Designing a minibinder against a Brassica nucleolin 2-like protein

Let's begin with a histidine. It sits on a loop of our target, a nucleolin 2-like protein from Brassica, and its ring can both stack against other side chains and form hydrogen bonds. Close by on the same loop are a valine and leucines, and charged strands lie alongside.

Here is the target, which may be one domain of the full protein: MDTCASRTKIRVEGFNTSSDRLVLLRALKDLFETCGEVKNIEIRVDPVSKLIRSCLVILLGEGAKEKALLLNGSQVGGRKLTLSAVELHQVELPSSSEIISVTGYDPSLPQEDLESVLWKHFAACGEITEITYRVSSVLVHLYGLGSLQRAVQLNGTDLGGGFTLTVEAMPYPKREKAEAEYAIPDDITKTLY

And here is our starting binder, 63 residues with four helices: MRELLIKYLAKYLETQGIREGDIPYYIAELMRKYSGEEAFNIANDHVDIDFEDSEILQREYLQ

Every structure and outcome you will see is a computer prediction, and none is measured. That histidine is the target's H89. Mutations are always in the binder, and each mutant is built on and compared with the current lead, which at first is the starting design.

1. We start with N44L and Q58Y. The binder's N44, in helix 3, hydrogen-bonds to the target's N40 and E42, while Q58, in helix 4, bonds to the backbone of target I41 and I43. Introduced together, they produce a predicted loss in binding. The mutant cannot be placed reliably, so we have no new contacts to read. Losing amides that bond along a target strand is a plausible cause, though we cannot divide the blame.

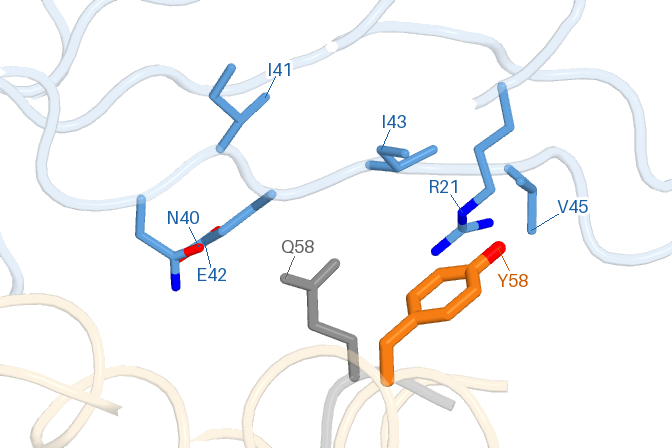
Q58Y, laid onto the earlier pose near target I41 and I43, with the old side chain gray, the new one orange and target residues blue. Dashes in these pictures mark polar contacts in a single prediction; the text counts only contacts that most of the models share.

2. Next come R19M and V47F, both in loops. R19 has no stable partner, and V47 only grazes the target's R7. Here is the computed call: binding is sharply down. Again no trustworthy pose emerges, and the old contacts do little to explain such a drop.

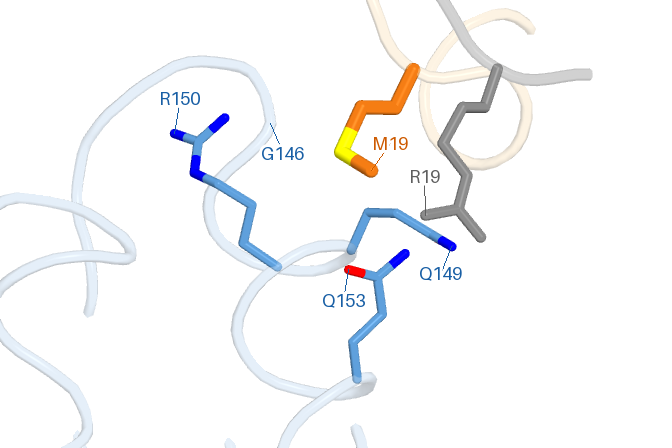
R19M beside target G146, Q149 and R150.

3. Now N41Q, in helix 3. The asparagine hydrogen-bonds to the target's R44 and rests against H89. This variant should, by prediction, bind more tightly than the current lead. The glutamine stays against H89 and now hydrogen-bonds to it, while the backbone of binder I18 gains a bond to target Q149. One extra methylene probably lets the amide sit better against the histidine. We carry N41Q forward.

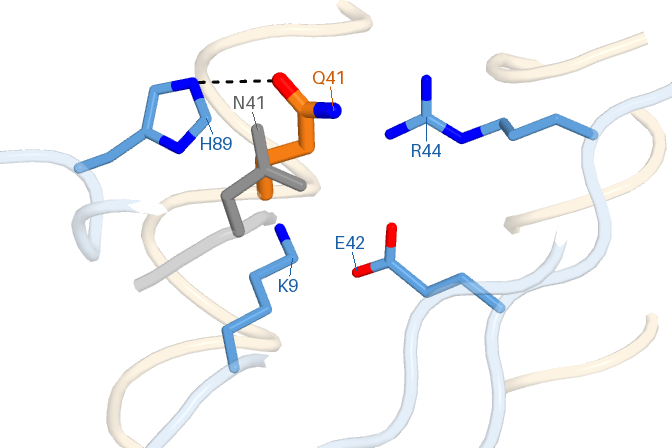
N41Q with target E42, R44 and H89.

4. E14K reverses a charge in helix 1, where the glutamate has no lasting contact with the target. With it in place, the target is predicted to be engaged about as well as before. The lysine just brushes target L192 and Y193, and a salt bridge from binder K33 to target E92 disappears. Position 14 seems too peripheral for its charge to count, and the lead stays.

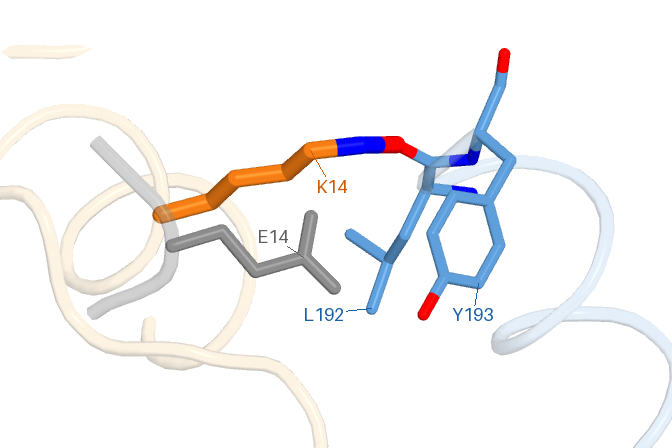
E14K near target L192 and Y193.

5. E3K also sits in helix 1, where the glutamate skims the target's P185 and I188. Introduced into the current lead, it produces no net change in predicted binding. The lysine makes slight contact with target T191, and the pose shifts. Binder R2 trades target Y182 for a salt bridge with D187, and binder I6 gains D187 and I188, but other contacts go. The exchange appears to break even, and we leave it behind.

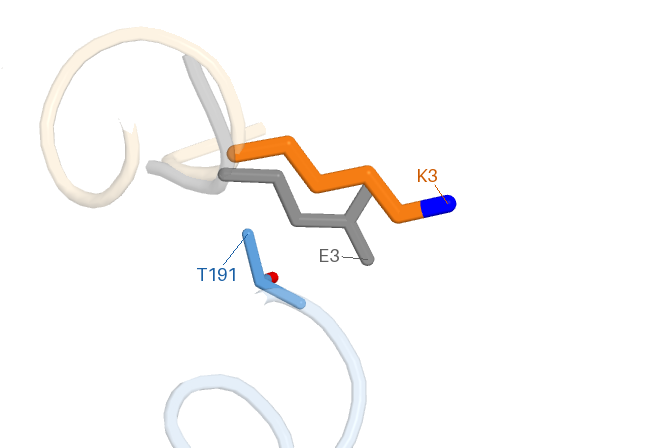
E3K near target T191, with the old binder laid onto the new pose.

6. Q16L, in helix 1, replaces a glutamine that lightly meets the target's L145 and G146. The computed call: binding is flat. The leucine brushes those two, along with L93 and R150. Elsewhere, binder Y25 and Y34 gain contacts while R2, L13 and I18 lose some. A hydrophobic side chain probably earns little when it stays at the rim. The lead is unchanged.

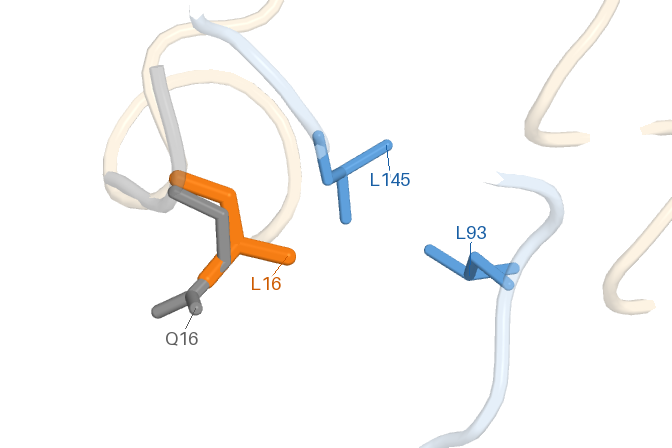
Q16L with target L93 and L145.

7. Now we pair A10V in helix 1 with M31F in helix 2. A10 grazes the target's I184, and M31 lies against Y182. This variant is predicted to bind more tightly than the current lead. The pose shifts, bringing F31 against target I188 and V10 just within reach of L192. Binder E3 meets T191, I6 meets I188, and R2 pairs with D187. Larger nonpolar side chains may suit this hydrophobic target helix, but neither mutation can claim the credit alone. Notice that mutant 5 gained similar R2 and I6 contacts without a predicted benefit. Both mutations join the lead.

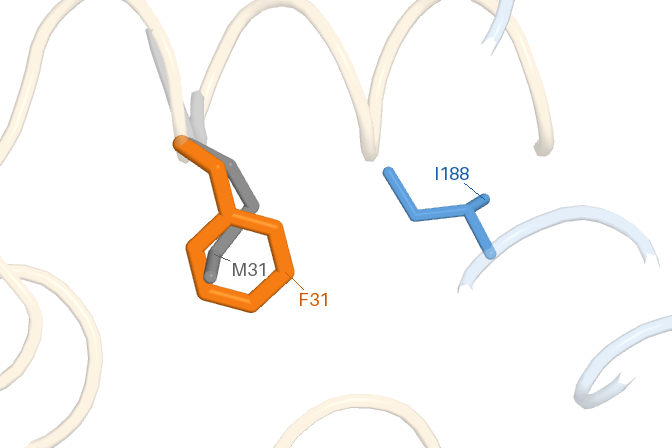
M31F with target I188, the old binder laid onto the new pose.

8. E55Y, in helix 4, changes a glutamate that forms a salt bridge with the target's R21. With it in place, modelled engagement is worse. The tyrosine finds no stable partner, and binder Q58 also loses its hydrogen bond to R21. The arginine apparently wants an opposite charge, which a ring cannot supply. We keep the current lead.

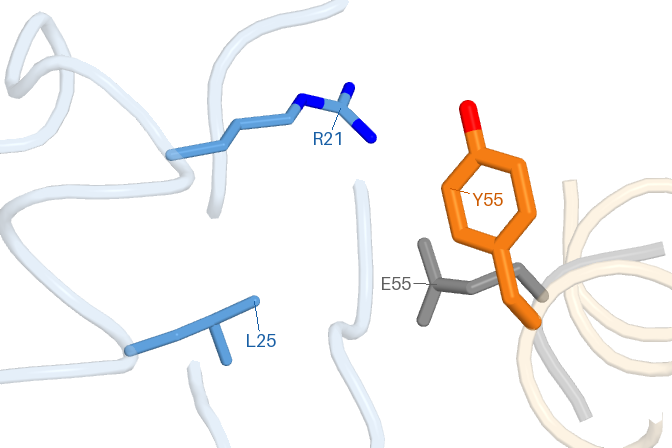
E55Y near target R21 and L25.

9. Consider L13E and E37V. L13, in helix 1, has glancing contact with the target's L93, and E37, in helix 3, pairs with the target's R44. Together they produce a large predicted loss in binding. E13 still grazes L93, but V37 holds nothing, and binder R2 and I6 lose D187 and I188. The broken salt bridge could be responsible, as could a charge placed beside a leucine. Neither mutation is kept.

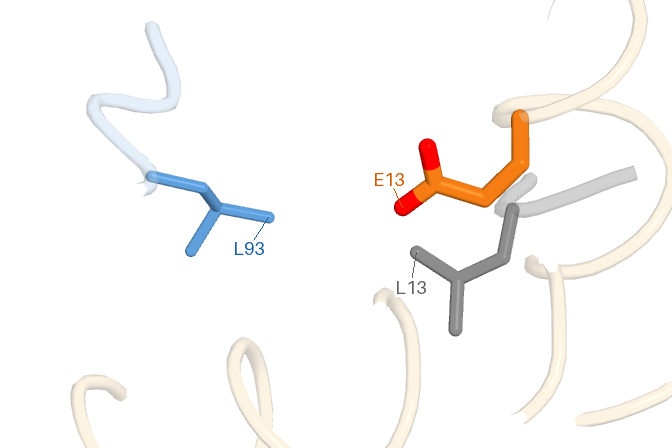
L13E beside target L93.

10. H46N is in helix 3. This binder histidine leans on the target's L88 and hydrogen-bonds to the backbone of H89. The computed call: binding is down. The asparagine does neither job and only skims target R7. It is still polar, but probably lacks the reach and flat surface of the ring. The lead keeps H46.

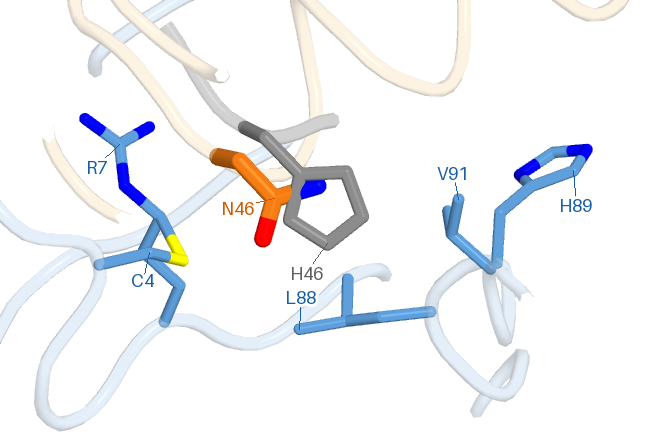
H46N among target R7, L88, H89 and V91.

11. Here H46N is combined with K33E. H46 has the contacts we just saw, while K33, in helix 2, forms a salt bridge with the target's E92 and bonds to its backbone. The variant should, as modelled, bind far less tightly than the current lead. E33 has no steady partner, N46 merely brushes R7 and H89, and binder Y34 loses its own bond to the E92 backbone. The drop exceeds that for H46N alone, which suggests an added cost from K33E, plausibly repulsion between glutamates. We discard both.

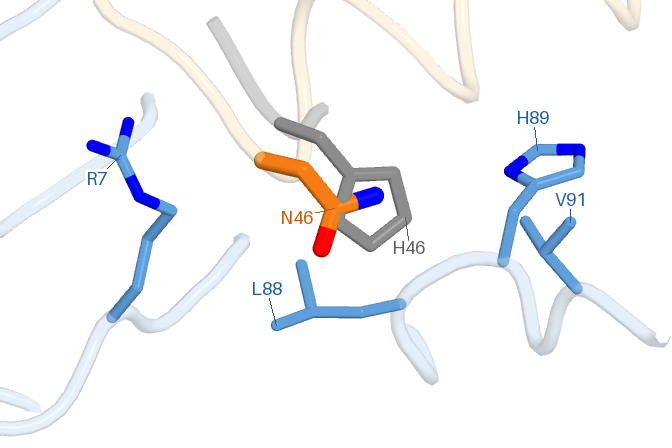
H46N, in the double mutant, near target R7, L88 and H89.

12. R2Y and D48L change two charged loop residues. R2 pairs with the target's D187, and D48 with the target's R7 and K39. With both in place, predicted engagement is much worse, and no dependable pose is found. Neither replacement can form a salt bridge, which is the likely trouble, though we cannot say which matters more. The lead stands.

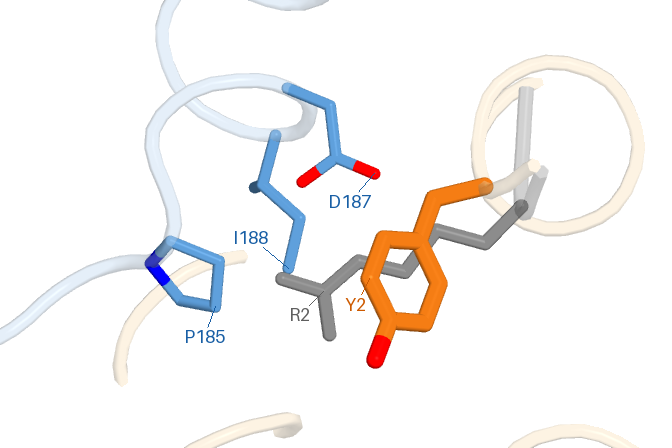
R2Y near target P185, D187 and I188.

13. I42L rearranges a side chain in helix 3 that rests on the target's V91. Introduced into the current lead, it produces a predicted gain in binding. The leucine contacts both V91 and H89, and the backbone of binder E38 gains a hydrogen bond to H89. Binder Y12 loses V91, and Q41 loses a bond to target E42. Moving the branch one carbon outward seems to fit this loop better. I42L goes into the lead.

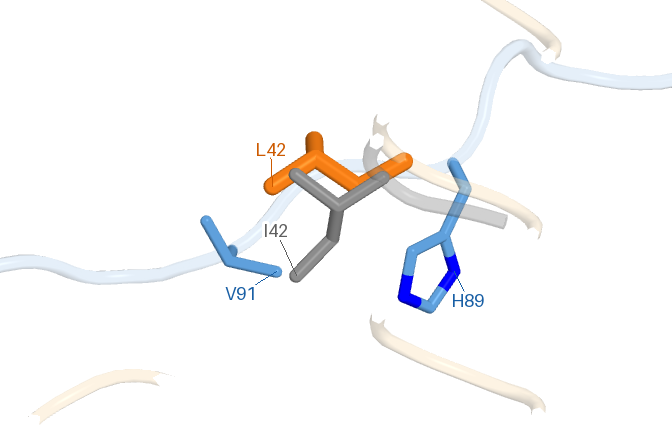
I42L with target H89 and V91.

14. Next are L30S and D45I. L30, in helix 2, nestles against the target's V91 and L93. D45, in helix 3, pairs with target K9, contacts L88 and bonds to the H89 backbone, though it lies near the like-charged E42. The computed call: binding is steeply down. No reliable pose is available. We have removed a hydrophobic contact and a polar anchor at once, and either might account for it. Both are dropped.

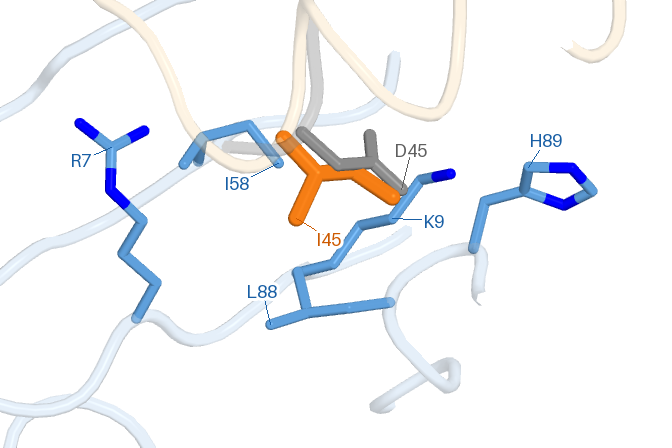
D45I, laid onto the earlier pose, among target K9, L88 and H89.

15. Now take V10K and Q58N. V10 just reaches the target's L192, while Q58 hydrogen-bonds to target R21 and the backbone of I41 and I43. This variant is expected to bind less tightly than the current lead. K10 lies against L192. N58 keeps the backbone bonds and contacts E42 and I43, but lets go of R21. Binder E29 and K33 also lose contacts with P94 and E92. The shorter amide may be unable to span both sites, or the lysine may disturb the fit. The lead remains.

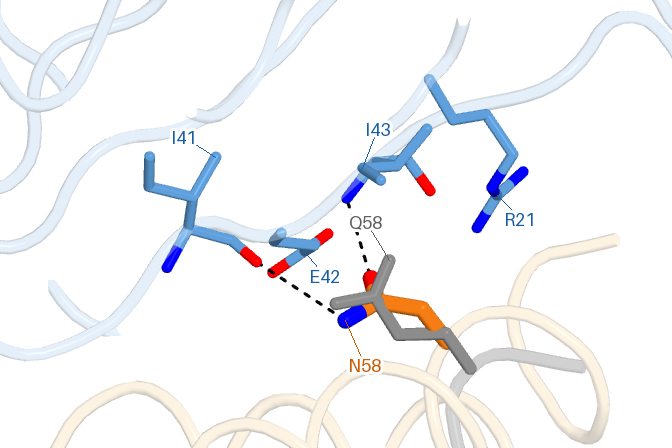
Q58N with target R21, I41, E42 and I43.

16. R19A and Y34A both change loop residues. In the current lead, R19 pairs with the target's E98 and lies against L148, while Y34 covers V91 and bonds to the E92 backbone. With these in place, the target is predicted to be engaged far more poorly. Neither alanine holds a contact, and binder Y25, K33 and E38 lose interactions along the histidine's loop. Methyl groups presumably cannot replace such long side chains, though their separate effects are unknown. We keep neither.

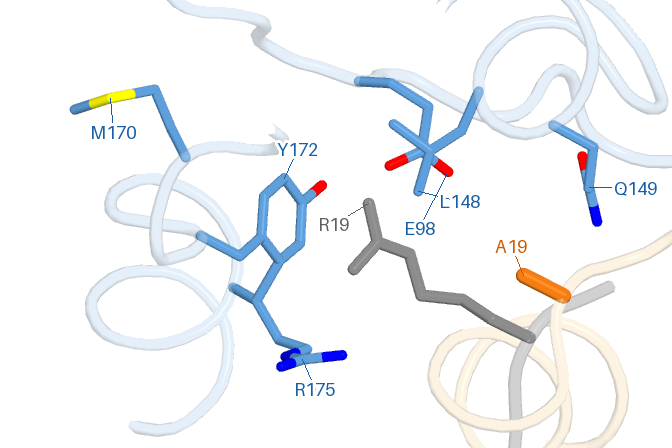
R19A near target E98, L148 and R175.

17. We turn to F31I and L42P. F31 sits against the target's I188, and L42 against H89 and V91. Introduced together, they produce a large loss in computed binding, with no credible pose. Proline lacks the backbone NH that a helix uses and may distort helix 3, but losing the aromatic ring could also contribute. The lead is unchanged.

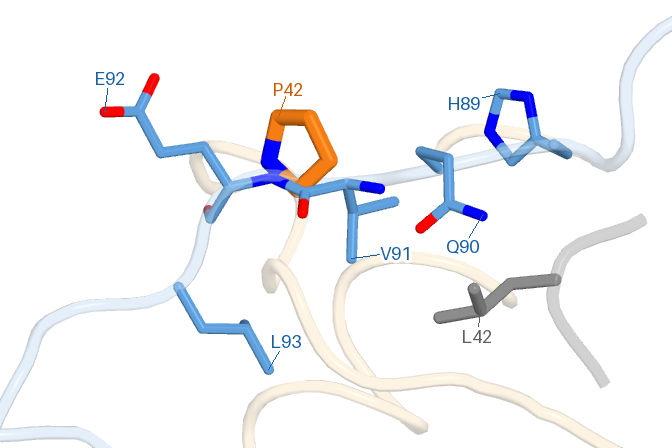
L42P, laid onto the earlier pose, beside target H89 and V91.

18. F31H and K33I both lie in helix 2. F31 contacts the target's I188, and K33 bonds to the backbone of E92. The computed call: binding is far down. Neither new residue finds a stable partner, and the pose shifts. Binder R19 moves to target E127 and Y143, while R2 and I6 lose their hold on D187, I188 and T191. A polar ring may suit I188 poorly, and isoleucine has no side-chain hydrogen-bond donor, so both are suspects. Neither is retained.

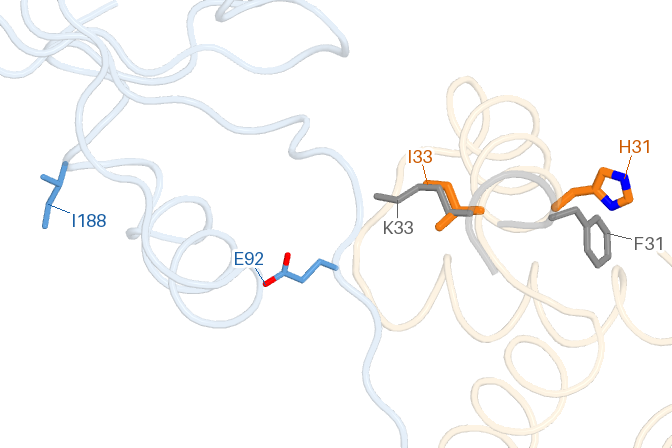
K33I and F31H with target E92 and I188.

The best design overall is mutant 13, carrying A10V, M31F, N41Q and I42L. It has a confidently modelled interface and is predicted to bind far better than the start.

Here is its sequence: MRELLIKYLVKYLETQGIREGDIPYYIAELFRKYSGEEAFQLANDHVDIDFEDSEILQREYLQ

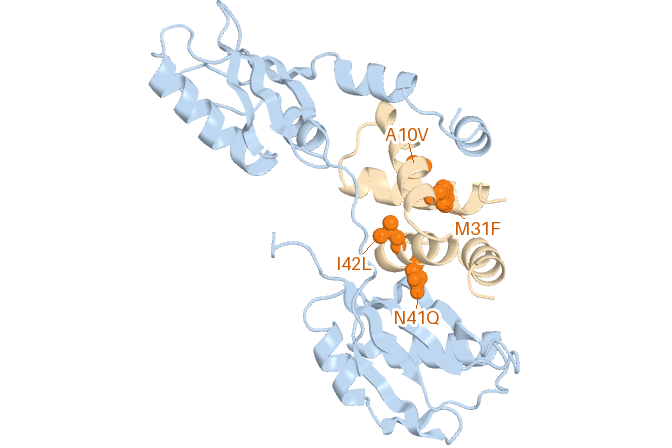
The final complex, with the target pale blue, the binder pale orange and the side chains that differ from the start as orange spheres.

So what does this target want? The predictions favor a close fit along its loop from L88 to P94. Around H89, that means glutamine at binder position 41, leucine at 42 and histidine at 46, each supported by a single mutation. Binder L30 and Y34 cover V91, and K33 offers a hydrogen bond to E92. At the target's I188, the favored design presents nonpolar I6, I27 and F31, with V10 nearby.

The predictions also favor complementary charges. The clearest case is binder E55 opposite target R21. With less direct evidence, they favor acids at binder 37, 45 and 48, facing target R44, K9 and R7 with K39, and arginines at 2 and 19, facing D187 and E98. Amides at binder 44 and 58 line the target strand from N40 to I43.

The changes tried at binder positions 3, 14 and 16 make little predicted difference. What the predictions advise against is stripping salt bridges, placing an acid opposite E92, shrinking the side chains that cover the histidine's loop, or putting proline in helix 3. Most of those warnings come from paired mutations, so take them as inferences to test.